Recognition of a PTS lactose/cellobiose IIA subunit by a nanobody

The target was subunit IIA of a lactose/cellobiose transporter from Anaerococcus, part of the phosphotransferase system (PTS) that bacteria use to take up sugars. Its binding site lay mainly on helices, where hydrophobic side chains sat among acidic and polar ones.

Target sequence: MNNLEEICMQLITFAGSAKSSYIEAMTQARYGELDRARDLISKGKDAYSKCHEIHQQMFTENFNLDESMKTILLVHAEDQMMASETICILAEEIIKSYERIINLENKGES

Starting nanobody: EVQLVESGGGLVQAGGSLRLSCVASGITIEGLLMAWYRQPPGNERDWVATILGDHTFYADSVKGRFTVSRDNAKNTLYLQMNSLEPEDTATYYCWDDENDIWGQGTLVTVSS

In silico complex, binder last:
Amino acid sequence: MNNLEEICMQLITFAGSAKSSYIEAMTQARYGELDRARDLISKGKDAYSKCHEIHQQMFTENFNLDESMKTILLVHAEDQMMASETICILAEEIIKSYERIINLENKGES
Amino acid sequence: EVQLVESGGGLVQAGGSLRLSCVASGITIEGLLMAWYRQPPGNERDWVATILGDHTFYADSVKGRFTVSRDNAKNTLYLQMNSLEPEDTATYYCWDDENDIWGQGTLVTVSS
């Protein structure tokens, strides 16, 4: 049996990797690198899918959740998963916004 | 720029002890989730220990032997490793949760 702490650290690490990719995607989009930004979104979603797989294991396994120290780490893992999912949504909107800005800049130069 | 620099690795005989350090720059580590991972030769990176605020968590394989701590004044994360075994041989990395930053690693070799 995997212990809860190890599962939580896997969730935290994969969610962190996904979040990092989404944030870099927004940076690349700001500099006009839209194809690179979209590749980074895809990379982040790949990392998040691993997070999702591991998280689903928690619903099929019987963990002892009555220890407050384990609860703190679990709450943090859930926080990071939610943050990563939210940042993905925002990153995609930011990329769309930069695409429109770039198009307007190109029209202004023509 | 956030950087993490590990040090303190080396060759030690089984049963020995080492203290690893991870100096952070560009962030203040107080209160953050910081972790140690290790990558044995030819294997995947494994979780070792985590510190989150006042709380510490350990992989089963190191409980009772390793202690994670931090010195906020020095902005440094530590891993005290006691009763080392050959199976502890790995490159040890510190990791910063907030920025998803890894150090370069420090090699620990435990001879039998």

Residues were numbered sequentially along each chain, without an antibody numbering scheme. All structures and outcomes were computational predictions, and binding was never measured.

In the starting model, the nanobody's framework supplied part of the interface: W47 lay against target E5, E6 and M9, while Y37 and D60 formed hydrogen bonds to target T13 and N3, respectively. Among the binding loops, CDR1 met target H76, CDR2 covered target E5, M9, M69, I72 and L73, and CDR3 reached target I12, T13, G16, S20 and H76. This design was the initial lead, and each mutant was made from and compared with the current lead.

The first mutant was H55L+D97V. In CDR2, H55 had rested on target I72, and in CDR3, D97 had hydrogen-bonded to target H76. The mutant was expected to be a much weaker binder, and it could not be placed reliably on the target. Valine cannot form that hydrogen bond, a plausible cost, although either substitution could have been responsible.

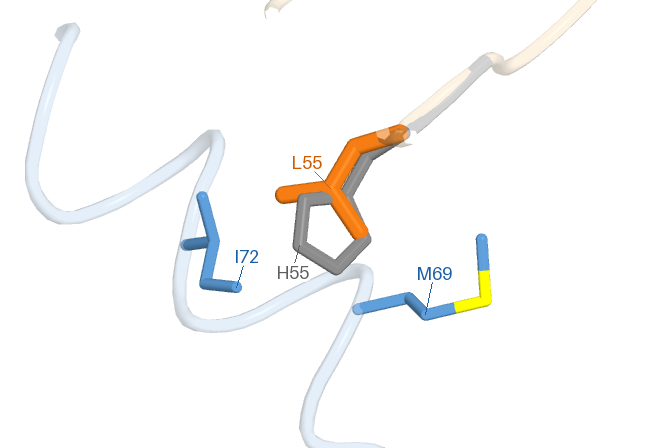
H55L is overlaid on the earlier pose near target M69 and I72, with the old side chain gray, the new one orange and target residues blue. The close-ups each come from a single predicted structure, whose polar contacts are dashed; the text counts only contacts that most of the models share.

T56V changed a CDR2 residue that only grazed target M69. The prediction was a far weaker binder with no dependable pose. So slight a contact did not explain the result, though the threonine hydroxyl may have helped shape the loop.

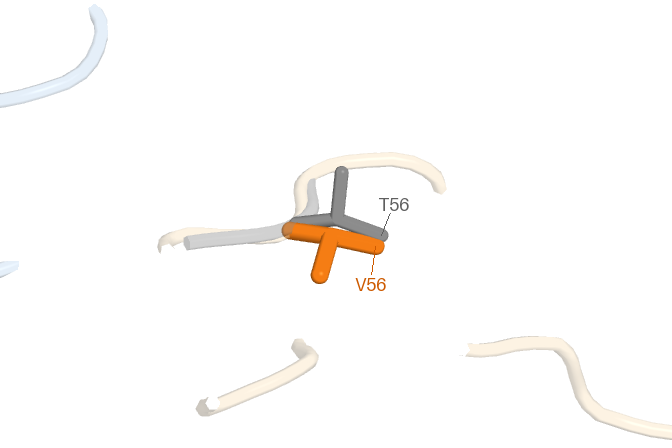
T56V is overlaid on the earlier pose, with no target residue near enough to draw.

In L33F+D100G, the CDR1 leucine had touched target H76 and the CDR3 aspartate had lain against target G16 and S20. This mutant was expected to be a weaker binder, and its placement was uncertain. Phenylalanine may have been too bulky, or glycine may have loosened CDR3.

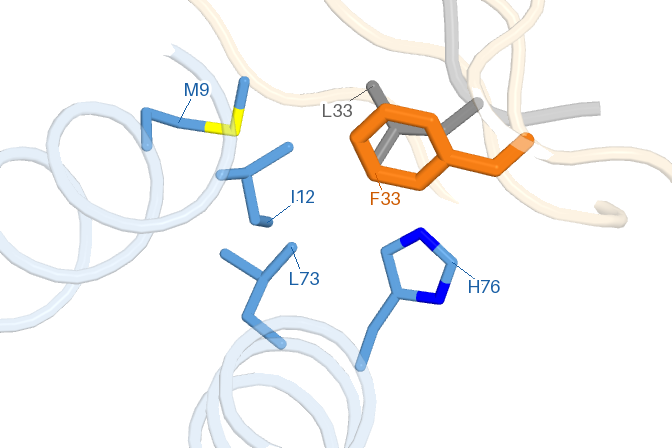
L33F is shown with target M9, I12, L73 and H76.

H55I+F57A altered the CDR2 histidine on target I72 and the nearby phenylalanine on target E5, M69 and L73. A much weaker binder was expected, and no convincing complex emerged. Removing a ring from a largely hydrophobic patch was probably costly, but its effect could not be separated from that of H55I.

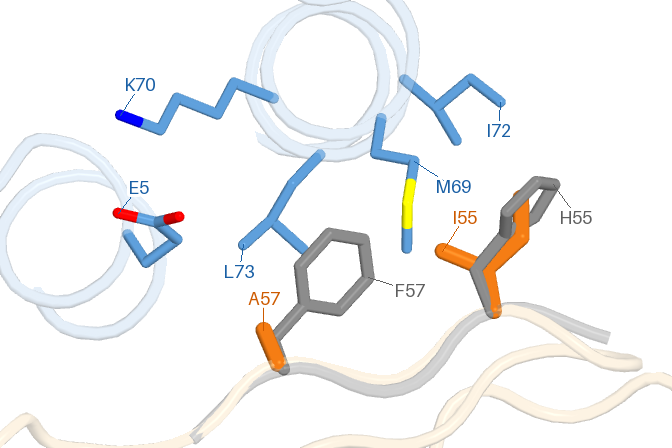
H55I+F57A is overlaid on the earlier pose beside target E5, M69, K70, I72 and L73.

H55D replaced the same histidine, the neighbor of target I72, on its own. The mutant was expected to be a stronger binder and became the current lead. D55 leaned on target M69 instead. A short, charged side chain may have suited this part of the loop, although the contact gave no clear reason for the gain.

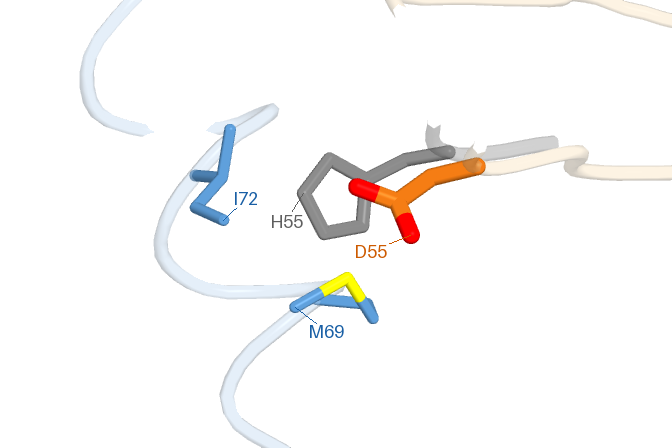
H55D is shown with target M69 and I72.

L33R+L52H changed the leucine on target H76 and a CDR2 leucine that brushed target I72. The pair was expected to give a far weaker binder, for which no reliable pose was found. Burying a charged or polar group against this mostly nonpolar surface may have been unfavorable.

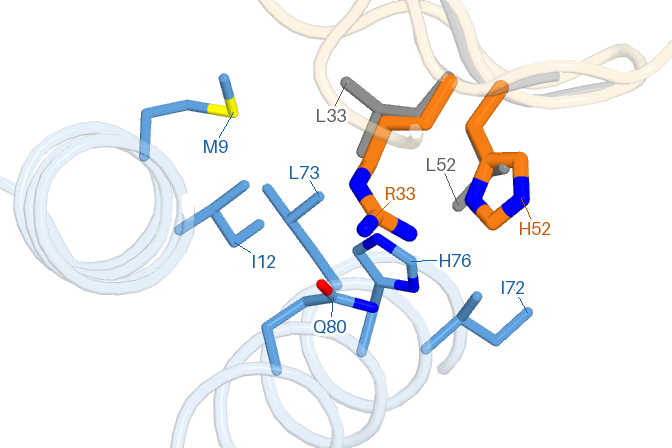
L33R+L52H is overlaid on the earlier pose among target M9, I12, I72, L73, H76 and Q80.

L33I+F57M exchanged the leucine on target H76 and the ring on target E5, M69 and L73 for other hydrophobic residues. The expected result was a much weaker binder. I33 still met target H76, and M57 kept target E5 and M69 but lost L73. Nanobody Y37 gained a hydrogen bond to the backbone of target M9, W95 traded target T13 for M9, and D100 left target S20. These shifts suggested that shape mattered as well as hydrophobicity.

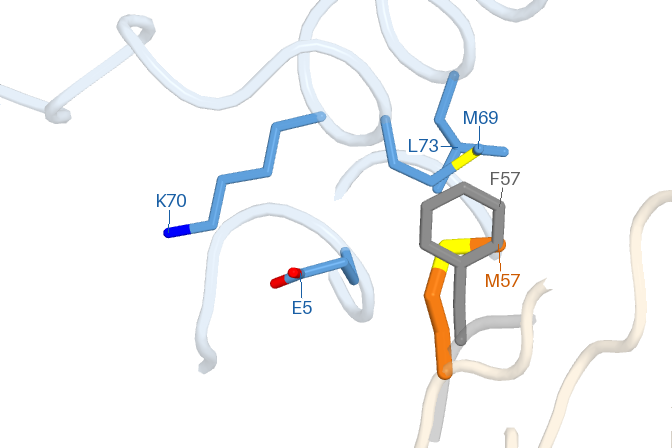
F57M is shown with target E5, M69, K70 and L73.

L33T+F57L replaced the same residues, with the same original partners. This mutant was expected to be a weaker binder than the current lead. T33 scarcely reached target H76, while L57 held target M69 and L73 but lost E5. Nanobody L52 picked up target M69, apparently too little to compensate for the smaller side chains.

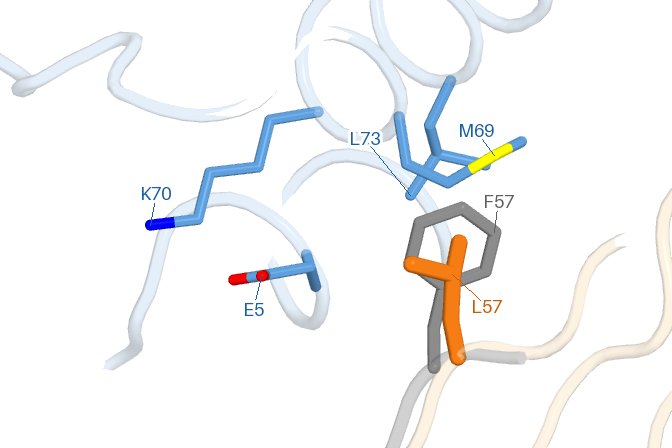
F57L is shown with target E5, M69, K70 and L73.

E98A removed a CDR3 carboxylate from a residue in glancing contact with target K19. Predicted binding was essentially unchanged, and the current lead was kept. A98 touched the lysine just as lightly, which suggested that the opposite charges had contributed little.

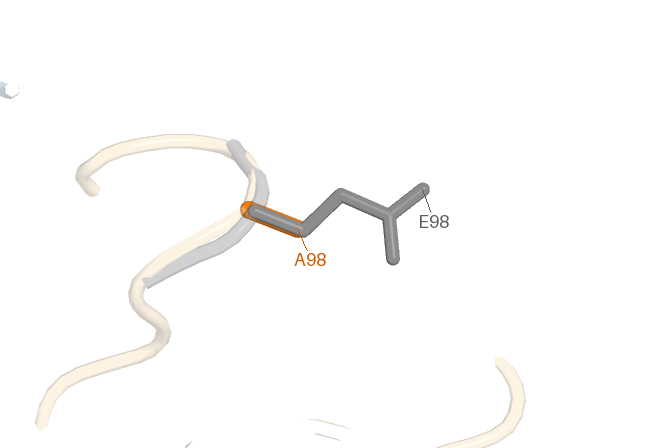
E98A is shown, with no target residue close enough to appear.

L32K+D97S changed a CDR1 leucine with no persistent target contact and the aspartate that lay against and hydrogen-bonded to target H76. A stronger binder was expected, and both substitutions entered the current lead. S97 only skimmed target I12 and H76, and D100 lost a hydrogen bond to target S20, but L33 gained target I12 and L52 gained target H76. Closer packing of these leucines may have outweighed the lost bonds, though neither substitution was tested alone.

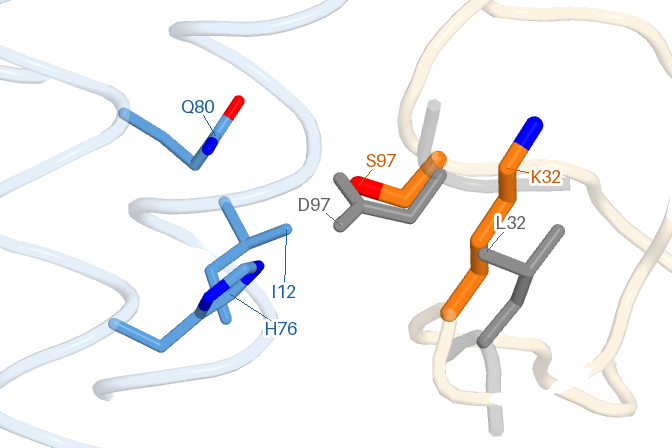
L32K+D97S is shown with target I12, H76 and Q80.

In S97E+E98A, the serine had lightly touched target I12 and H76, and E98 had by then formed a backbone hydrogen bond with target K19. The mutant was expected to be a stronger binder and took over as the current lead. E97 lay along target I12, H76 and Q80 and hydrogen-bonded to the histidine, while A98 barely met target K19. Nanobody D100 regained its bond to target S20, and D55 moved off target M69. Since E98A had been neutral in an earlier background, the likelier cause was E97, long enough to combine packing with a hydrogen bond.

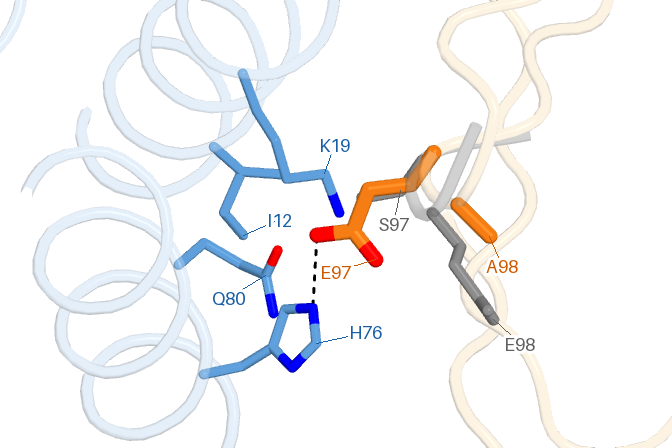
S97E+E98A is shown with target I12, K19, H76 and Q80.

D55Q+D100T replaced one aspartate that now just grazed target I72 and another that covered target G16 and S20, hydrogen-bonding to the serine. The mutant was expected to be a far weaker binder and had no trustworthy pose. Losing either carboxylate could have been responsible.

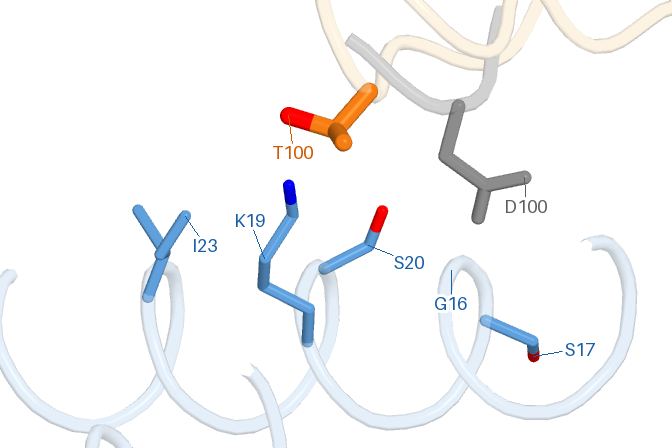
D100T is shown with target G16, S17, K19, S20 and I23.

F57E put an acid in place of the ring that rested on target E5 and L73. A much weaker binder was predicted. The nanobody adopted a different pose, with E57 touching and hydrogen-bonding to target Q10, close to the like charge of target E6. The original site, both hydrophobic and acidic, probably could not accommodate a carboxylate.

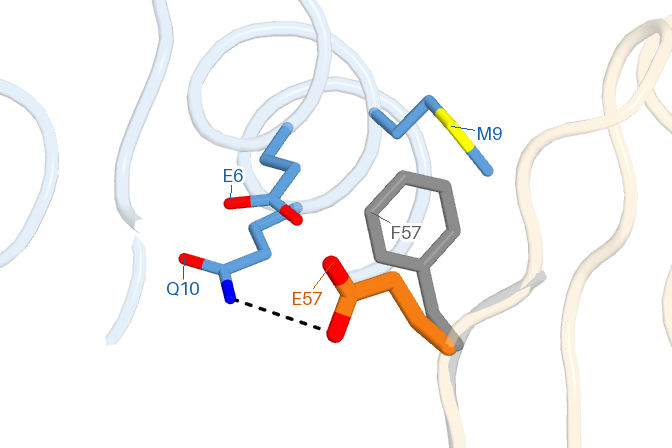
F57E is shown near target E6, M9 and Q10, with the previous nanobody overlaid on the new pose.

E97F replaced the glutamate that spanned target I12, H76 and Q80. This mutant was expected to be a much weaker binder, and its position on the target was unresolved. Loss of the hydrogen bond to the histidine seemed an incomplete explanation, because serine had been tolerated without it. The rigid ring may also have been too large.

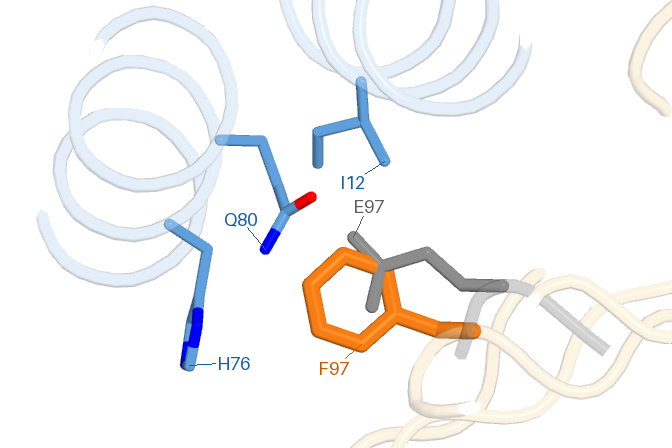
E97F is shown with target I12, H76 and Q80.

D55T changed only the CDR2 aspartate that brushed target I72. The expectation was a far weaker binder. The nanobody settled in another pose, where T55 contacted target E5 and M9 and hydrogen-bonded to the glutamate. The aspartate's sparse contacts did not account for this sensitivity, which hinted at a role in loop conformation.

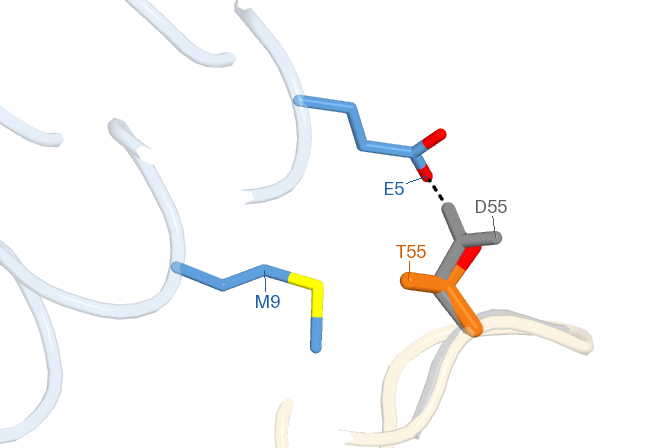
D55T is shown near target E5 and M9, with the previous nanobody overlaid on the new pose.

L33M+D55S altered the leucine on target I12 and H76 together with the aspartate beside target I72. It was expected to be a weaker binder. M33 kept both partners and added target M9, while S55 made only faint contact with target M69 and I72. The added packing may have been offset by methionine's flexibility or by the loss of the aspartate.

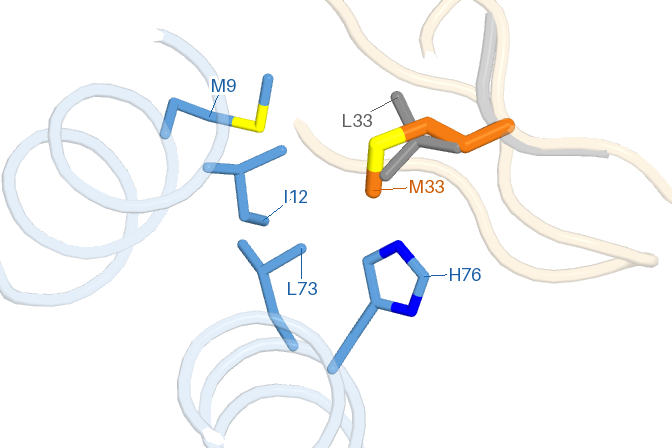
L33M is shown with target M9, I12, L73 and H76.

In W95F+D100S, the CDR3 tryptophan had covered target I12 and T13, and the aspartate had met target G16 and bonded to target S20. A weaker binder was expected. F95 retained only target T13, and S100 hydrogen-bonded to the backbone of target G16. Nanobody L33 lost target I12 and H76, although D55 returned to target M69. The smaller side chains together probably loosened the fit around target I12.

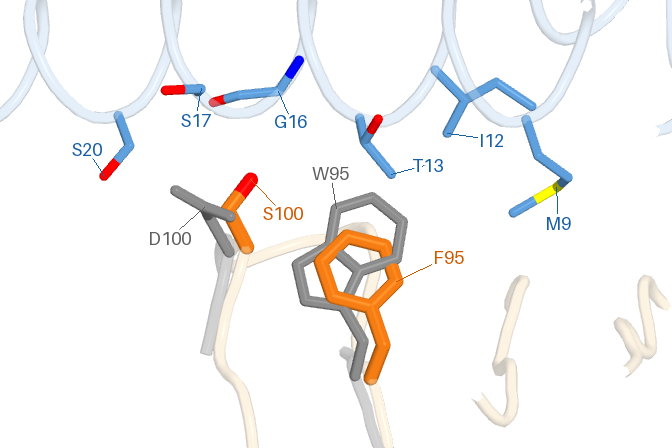
W95F+D100S is shown with target M9, I12, T13, G16, S17 and S20.

E97D+A98K shortened the acid on target I12, H76 and Q80 and replaced the alanine at the edge of target K19. The mutant was expected to be a weaker binder. D97 kept its contact and hydrogen bond with target H76 but no longer reached I12 or Q80, and K98 hardly touched target K19. Nanobody L33 lost target I12, and L52 shifted from target H76 to I72. The shorter reach was a plausible cause, though placing one lysine near another may have contributed.

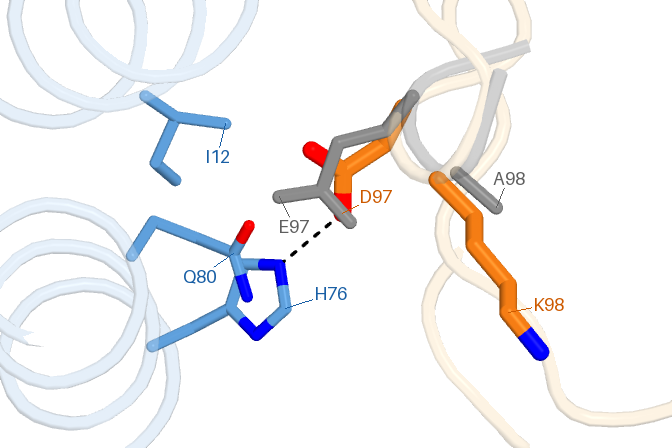
E97D+A98K is shown with target I12, H76 and Q80.

The best design overall carried L32K+H55D+D97E+E98A relative to the start. It was expected to be a much stronger binder than the starting nanobody, and its interface was modelled with confidence.

Final sequence: EVQLVESGGGLVQAGGSLRLSCVASGITIEGKLMAWYRQPPGNERDWVATILGDDTFYADSVKGRFTVSRDNAKNTLYLQMNSLEPEDTATYYCWDEANDIWGQGTLVTVSS

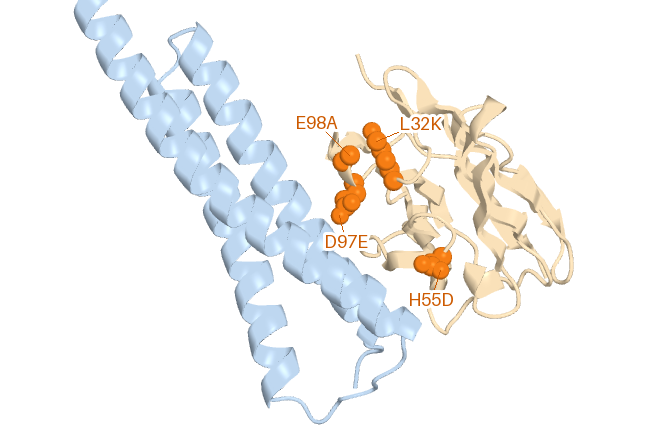
The whole final complex is shown with the target pale blue, the nanobody pale orange and the side chains that differ from the start as orange spheres.

Taken together, the predictions favored closely fitted hydrophobic residues flanked by polar contacts. The preferred nanobody had L33 on target I12 and H76, L52 on target H76, the ring of F57 on target E5 and L73, and W95 on target I12 and T13, although the evidence for positions 33, 52 and 95 came only from paired substitutions. In CDR3, the models favored glutamate at 97, bonding to target H76 while reaching I12 and Q80, and retention of D100 against target G16 and S20. Nanobody Y37, W47, T50 and D60 also carried the interface but were never varied.

The predictions further favored aspartate at 55 and threonine at 56 despite their slight contacts, whereas position 98 needed no acid. They argued against a carboxylate at 57 or an aromatic ring at 97, and against assuming that similar hydrophobic residues were interchangeable: every mutant that replaced L33 or F57 was expected to be a weaker binder.